Stepwise substitutions in a nanobody against a 5'-3' exonuclease domain

The target was the 5'-3' exonuclease domain of the 5'-3' exonuclease from Buchnera aphidicola subsp. Schizaphis graminum.

Target sequence: IYPKEFIDLLALMGDSSDNIPGVPKIGIKTALFLLKKFSNIKNIYNNIEKIQSLPFRNAKNAAIQLKNYKKTAFLSYQLAKIKLDVPINITSEEITLKK

Starting nanobody, numbered sequentially along the chain: QVQLVESGGGLVQPGGSLRLSCVASGFTYNPDLIETMGWFRQAPGKEREGLSRILVEDPSVTSYSDSVKGRFTISRDNAKNTVYLQMNSLKPEDTAVYYCARLVIDWETIDEYDYWGQGTQVTVSS

Modelled complex:
Amino acid sequence: IYPKEFIDLLALMGDSSDNIPGVPKIGIKTALFLLKKFSNIKNIYNNIEKIQSLPFRNAKNAAIQLKNYKKTAFLSYQLAKIKLDVPINITSEEITLKK
Amino acid sequence: QVQLVESGGGLVQPGGSLRLSCVASGFTYNPDLIETMGWFRQAPGKEREGLSRILVEDPSVTSYSDSVKGRFTISRDNAKNTVYLQMNSLKPEDTAVYYCARLVIDWETIDEYDYWGQGTQVTVSS
Repeated sequence: IYPKEFIDLLALMGDSSDNIPGVPKIGIKTALFLLKKFSNIKNIYNNIEKIQSLPFRNAKNAAIQLKNYKKTAFLSYQLAKIKLDVPINITSEEITLKK
Repeated sequence: QVQLVESGGGLVQPGGSLRLSCVASGFTYNPDLIETMGWFRQAPGKEREGLSRILVEDPSVTSYSDSVKGRFTISRDNAKNTVYLQMNSLKPEDTAVYYCARLVIDWETIDEYDYWGQGTQVTVSS
């Protein structure tokens, strides 16, 4: 497992004990496969059109779920970040800077 | 201009309670954004620790760190654009500067932004 991707793992598979919804029908095996292939949730979504062709069970259904629940996945990502704590770019005029 | 202002900190005895407030201003609704408000704390010599988050669009959606579950409650006043942290059963280990943050992700472009308040001191001591 990849400790730095734990937030992304929870964003995909969810965690009902902490009210993190995840993407419906995406379980731990599928989530780990996607993260091994694409490293993080952002890269998974940037490559969303490739997912249906991947060599795992129900890849087509997984691609459909990821597309339909993109907002939920990123909500789950935000909720999961509390687990690993957050950083950090406190600067003056942050409203105008992305970093 | 976006601004977050915390208040409600202070000195309290062990076992006591405090309620922190965070007033947010300068934010406008954008349906392409997922916005949460959160409470964080930093004790001297330690890294900043996340405590709780609440979804701005639906305040029934909350999360808590294991360190504060059951003792702290996050809530939001719909009319005042204010987020609260109710802290009960306070312990000396809860002594820290407490920060409010508004954490934003644009789920279409997958860009993240955060905004932080100045912090309010909470001291739990006999």

All structures and changes in binding described here were computed, and none was measured experimentally.

Step 1. E35D, in the nanobody's CDR1, was predicted to be helpful and became the baseline, the design on which further substitutions were made. The side chain became shorter but stayed acidic, and neither version made steady contact with the target. Elsewhere, binder E57 lost its salt bridge to target K71, so the contacts did not explain the gain.

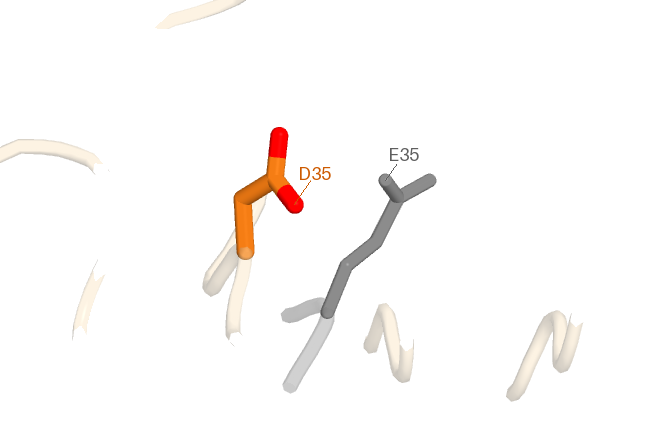
The E35D site, with the old side chain gray and the new one orange; target residues, blue in close-ups, are too distant to appear here. These views use one predicted model apiece and draw its polar contacts as dashes; the description keeps to bonds found in a majority of the models.

Step 2. R53Y/W107E/I110L scored far below the baseline and was discarded. In CDR2, R53 had hydrogen-bonded to the backbone of target Q78, while W107 and I110 in CDR3 had both rested against target F74. The variant could not be placed reliably on the target. Losing the arginine or bringing a charge up to F74 may have been responsible, but the effects were not separated.

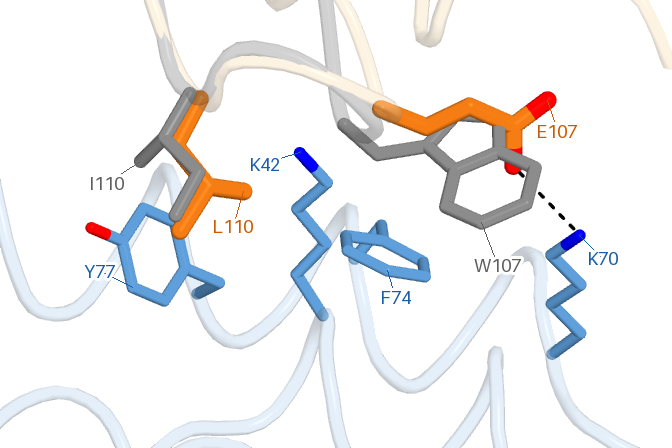
W107E and I110L with target K42, K70, F74 and Y77, the old binder overlaid on the new pose.

Step 3. I34V/V61Y/W107I/I110L scored above the baseline, and all four substitutions were carried forward. The smaller V34 stayed against target F74, L75 and Q78, while Y61 in CDR2 kept the contact with target L79 and also reached P21. In CDR3, I107 and L110 lay against target K70 and K42, respectively, each adding a backbone hydrogen bond to that lysine. The salt bridge from binder E57 to target K71 also returned. A better fit of nonpolar side chains along the target's helices was a plausible cause, though no single substitution could be credited.

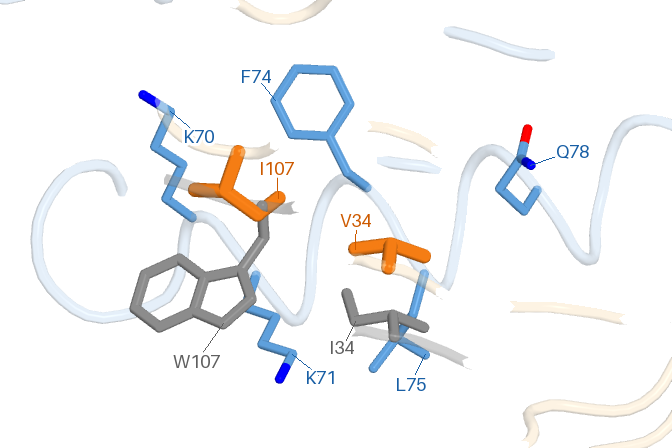
I34V and W107I beside target K70, K71, F74, L75 and Q78.

Step 4. P31E/I107W/L110D/D114N was predicted to be very harmful, and the baseline stood. Binder P31, I107 and L110 had made backbone hydrogen bonds with target K71, K70 and K42, respectively, whereas D114 had only grazed the target. No dependable model of the new complex emerged. One possible cost was at position 110, where a short, charged aspartate would be a poor replacement for leucine against the ring of target F74.

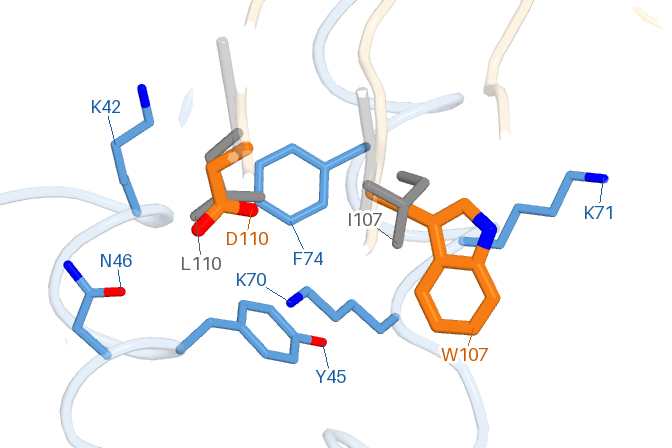
L110D and I107W with target K42, Y45, N46, K70, K71 and F74.

Step 5. With V34Q/I105H/I107W/D114Y, the design fell far below the baseline and was dropped. Binder V34 and I105 had both contacted target F74 and Q78, with V34 also meeting L75 and I105 meeting Y77. The new binding position was too uncertain to interpret. Glutamine and histidine may have been too polar for this largely hydrophobic patch, although the added aromatic residues could also have contributed.

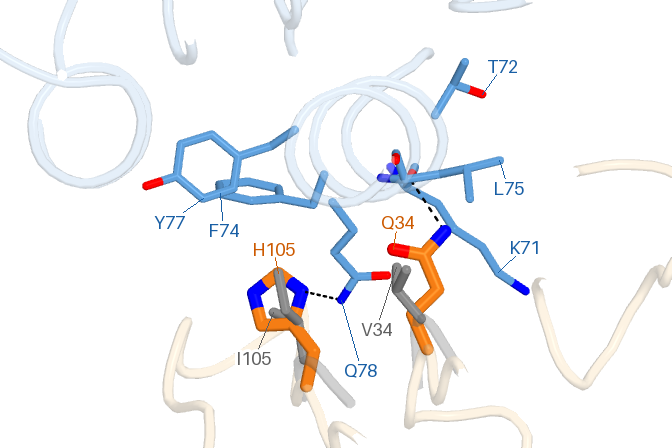
V34Q and I105H near target K71, F74, L75, Y77 and Q78.

Step 6. L103F, in CDR3, was predicted to be harmless but offered no gain, so it was not adopted. The leucine had made a backbone hydrogen bond with target Q78, whereas phenylalanine only brushed Q78 and S92. Binder V34 exchanged target Q78 for K71, and framework residue R48 gained a backbone hydrogen bond to target E93. These gains and losses may have offset one another.

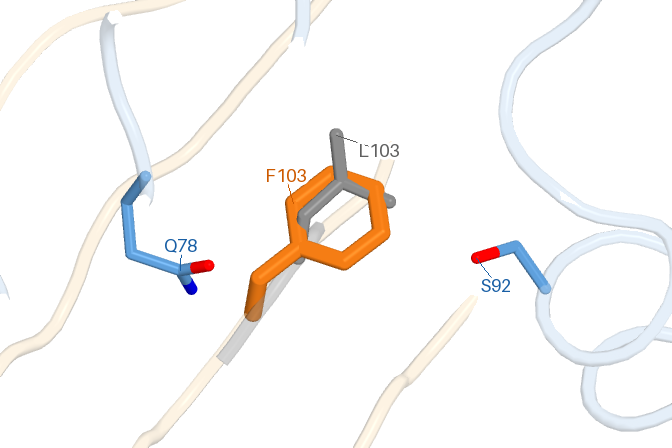
L103F beside target Q78 and S92.

Step 7. P31Y/L33Y/T36S/L55W scored far below the baseline and was rejected. Local contacts changed little: Y31 kept the backbone hydrogen bond to target K71, Y33 stayed at the margin, S36 hydrogen-bonded to target Q78, and W55 met target L75 as leucine had. Elsewhere, binder Y61 lost contact with target L79, and binder R53 with target K81. The added aromatic bulk may have disturbed the fit of CDR2, but the contacts did not clearly explain so large a drop.

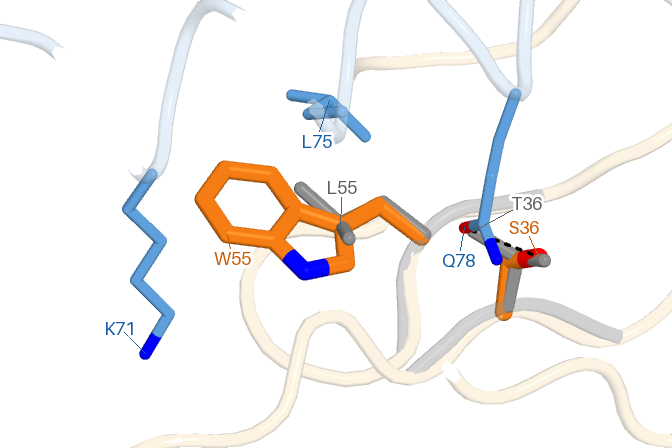
L55W and T36S with target K71, L75 and Q78.

Step 8. The prediction for L33E/I107Q/L110D/E112I was strongly harmful, leaving the baseline unchanged. Binder E112 had formed salt bridges with target K42 and K81, which isoleucine cannot make. Binder I107 and L110 had supplied nonpolar surface against target lysines and F74, while L33 had hardly been involved. The variant had no reliable placement, perhaps because CDR3 had lost both its charge pairing and its hydrophobic fit.

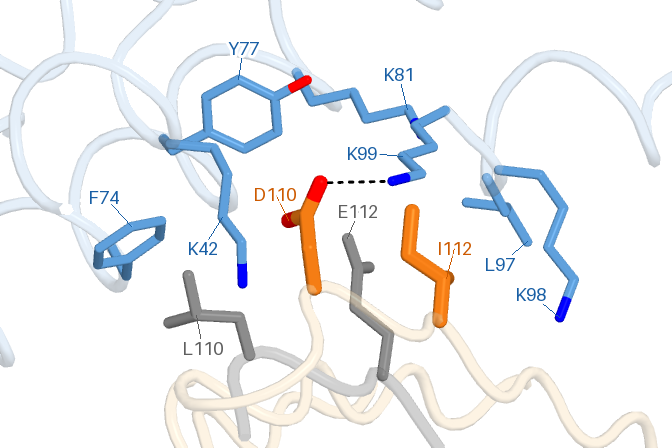
E112I and L110D with target residues including K42, F74, Y77 and K81.

Step 9. I105W alone put the design far below the baseline and was not kept. Tryptophan retained the isoleucine's contacts with target F74, Y77 and Q78 and extended to K42. However, binder E112 lost its salt bridge to that lysine, and binder V34 lost target Q78. The large ring probably crowded a site better suited to isoleucine, and new framework contacts with target D85 and N89 did not make up for it.

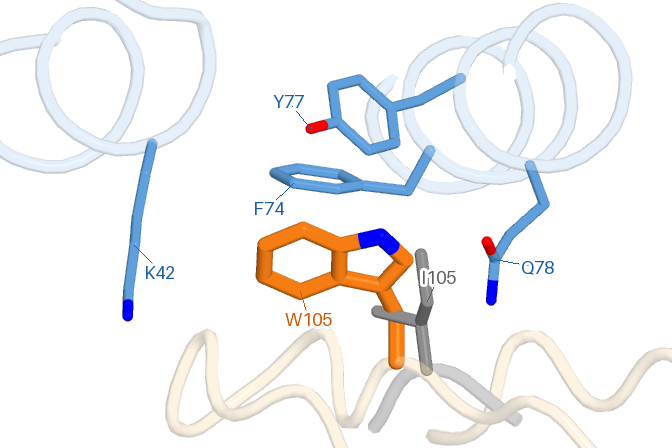
I105W among target K42, F74, Y77 and Q78.

Step 10. V34I/E57Q/L103F/D106N was predicted to be harmful and was set aside. Neutral Q57 gave up the salt bridge to target K71, and I34 touched target K71 in place of Q78. Binder F103 kept the backbone hydrogen bond to target Q78, and position 106 had no steady contact before or after. Binder L55, S60 and S63 also lost contacts with target L75, N19 and L79, respectively, suggesting a looser fit around CDR2.

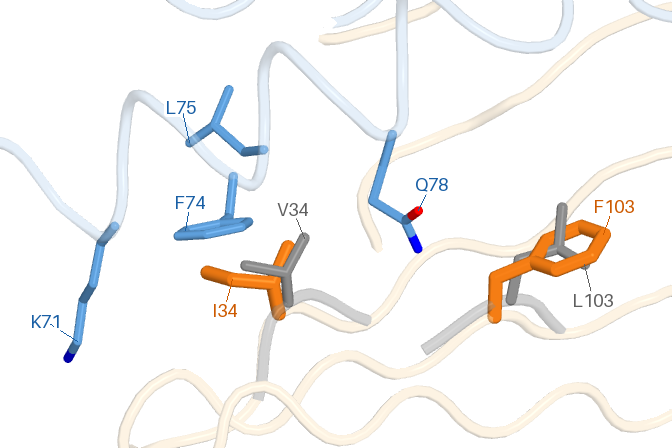
V34I and L103F with target K71, F74, L75 and Q78.

Step 11. V34I by itself scored about level with the baseline, so valine stayed. Isoleucine preserved the contacts with target F74, L75 and Q78 and added K71. The site appeared to accept either branched hydrophobic residue, which suggested that the loss in step 10 came from the other substitutions or from their combination.

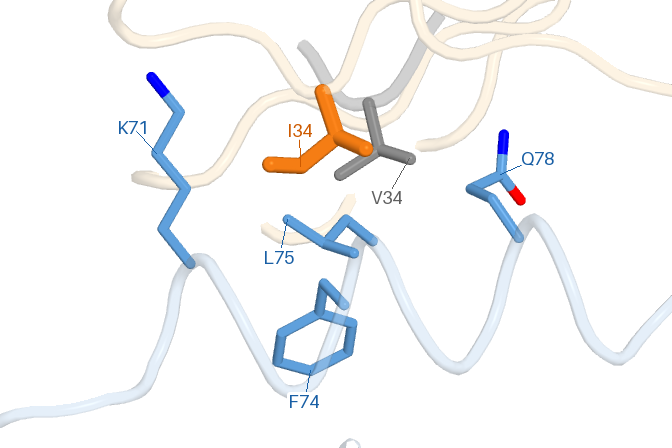
V34I beside target K71, F74, L75 and Q78.

Step 12. T62Q, in CDR2, made little predicted difference and was not retained. Threonine and glutamine both only skimmed target D18, N19 and L79, consistent with an edge position that had room for either polar side chain. A new hydrogen bond between the backbones of binder G50 and target D85 brought no evident benefit.

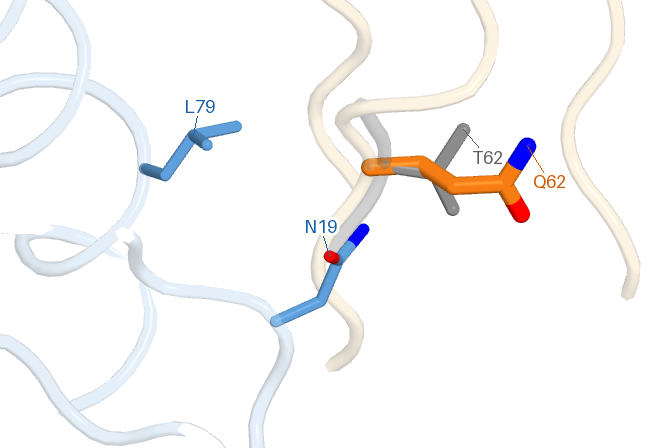
T62Q near target N19 and L79.

Step 13. V34L/E57R/I105M/L110A scored far below the baseline and was discarded. Binder L34 and M105 met the same target residues as their predecessors, but A110 lost the backbone hydrogen bond to target K42. The charge reversal at position 57 removed the salt bridge to target K71, leaving arginine against target L75. The whole nanobody shifted, pairing its D32 with target K71 and breaking the hydrogen bonds of its P31 and R53. The combination apparently favored a poorer arrangement despite the surviving nonpolar contacts.

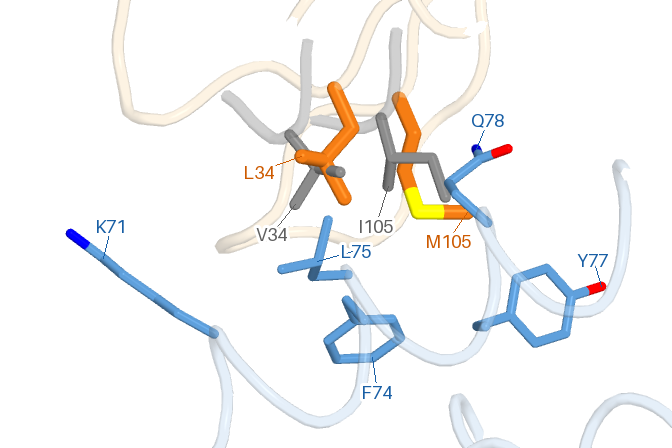
V34L and I105M with target K71, F74, L75, Y77 and Q78.

Step 14. P31S/V34I/I107W was predicted to be very harmful, and the baseline held. Serine lost the proline's backbone hydrogen bond to target K71, I34 traded target Q78 for K71, and W107 kept the isoleucine's contacts with target K70 and K71. Since V34I alone had been harmless, suspicion fell on the other two substitutions. Removing proline may have loosened CDR1, or tryptophan may have been too bulky in this version of CDR3.

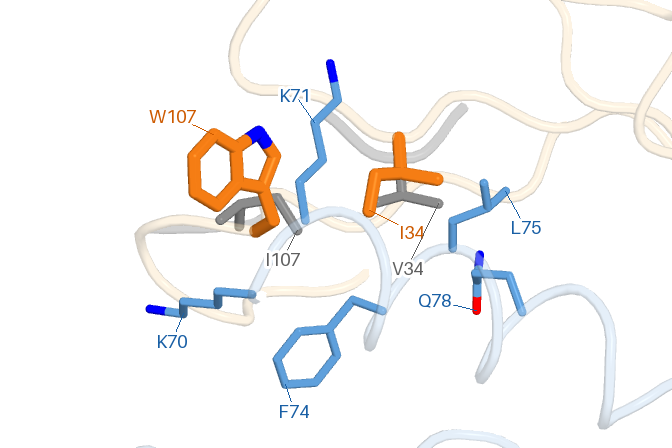
V34I and I107W near target K70, K71, F74, L75 and Q78.

Step 15. The design carrying P31S/E57A/I107W/L110F scored far below the baseline and was dropped. This time S31 kept the backbone hydrogen bond, and the larger rings reached further, W107 to target F74 and F110 to target Y45 and K70. Yet A57 could not pair with target K71, and binder E112 lost its salt bridge to target K42. As in step 9, extra aromatic contact seemed a poor exchange for lost charge pairing.

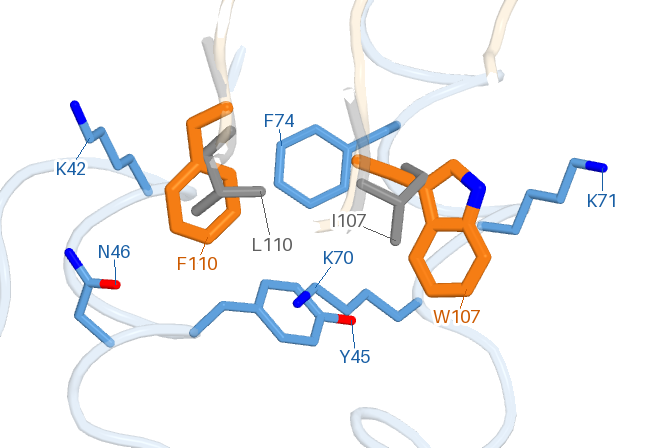
L110F and I107W with target K42, Y45, N46, K70, K71 and F74.

Step 16. Y29F, in CDR1, was predicted to be harmless, with no gain to displace the baseline. It removed a hydroxyl from a side chain that had no steady target contact in either form. Framework residues F40 and E47 picked up contacts while binder V34 and T36 lost target Q78, with little apparent net effect.

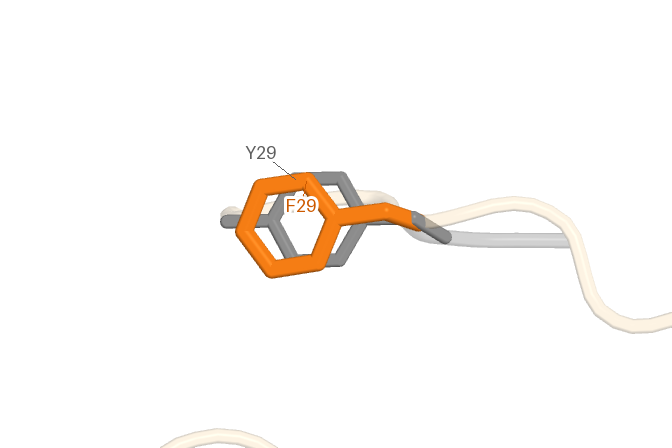
The Y29F site, with no target residue near enough to be drawn.

Step 17. Y29F/L55N/L103F scored above the baseline and replaced it. Binder F29 still made no steady contact, N55 lay against target L75 as leucine had, and F103 only grazed target Q78, losing the backbone hydrogen bond. Binder Y61 gained target L75, and binder R53 gained target L79. Because Y29F and L103F had each been neutral alone, L55N was the likeliest contributor, perhaps by letting CDR2 settle differently. It was never tested alone, however, so a joint effect remained possible.

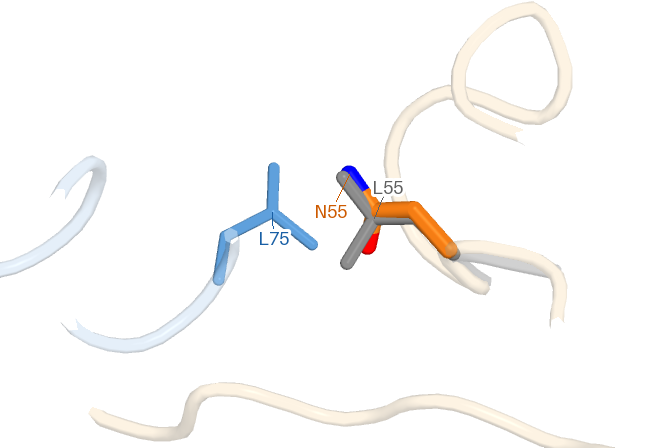
L55N beside target L75.

The design from step 17 was the best overall and scored far above the starting nanobody in the predictions. It carried Y29F/I34V/E35D/L55N/V61Y/L103F/W107I/I110L.

Final sequence: QVQLVESGGGLVQPGGSLRLSCVASGFTFNPDLVDTMGWFRQAPGKEREGLSRINVEDPSYTSYSDSVKGRFTISRDNAKNTVYLQMNSLKPEDTAVYYCARFVIDIETLDEYDYWGQGTQVTVSS

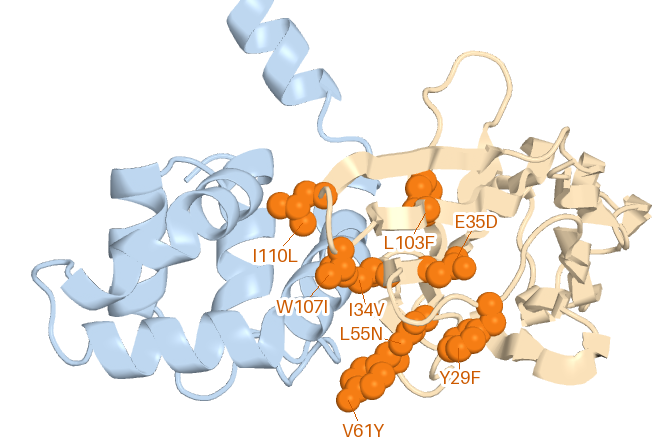
The final complex, with the target pale blue, the binder pale orange and the side chains that differ from the start shown as orange spheres.

Against this target, the predictions favored moderately sized aliphatic side chains at binder positions 34, 105, 107 and 110, gathered around target F74 and the nearby K42, K70, K71 and L75. Valine and isoleucine served equally at 34, and the best design had isoleucine at 105 and 107 and leucine at 110. An aromatic residue was accommodated at binder position 61, where tyrosine spanned target P21, L75 and L79, and asparagine was accommodated at 55, although both arrived with other substitutions.

Around this core, the favored design kept acidic residues facing lysines: binder E57 with target K71, and binder E112 with target K42 and K81. The E57 pairing was not indispensable, since step 1 improved while losing it. Binder R53 bonded to the backbone of target Q78 and paired with target D85, binder K69 paired with target D18, and binder P31 made a backbone hydrogen bond to target K71.

The clearest thing to avoid was tryptophan at 105, which was predicted to be very harmful on its own. Combinations that restored tryptophan at 107, put polar or charged residues into the aliphatic core, or replaced binder P31, R53, E57 or E112 also scored below their baselines, though individual blame remained uncertain. Overall, the predictions favored a compact hydrophobic fit with the surrounding polar bonds preserved over larger side chains that simply touched more of the target.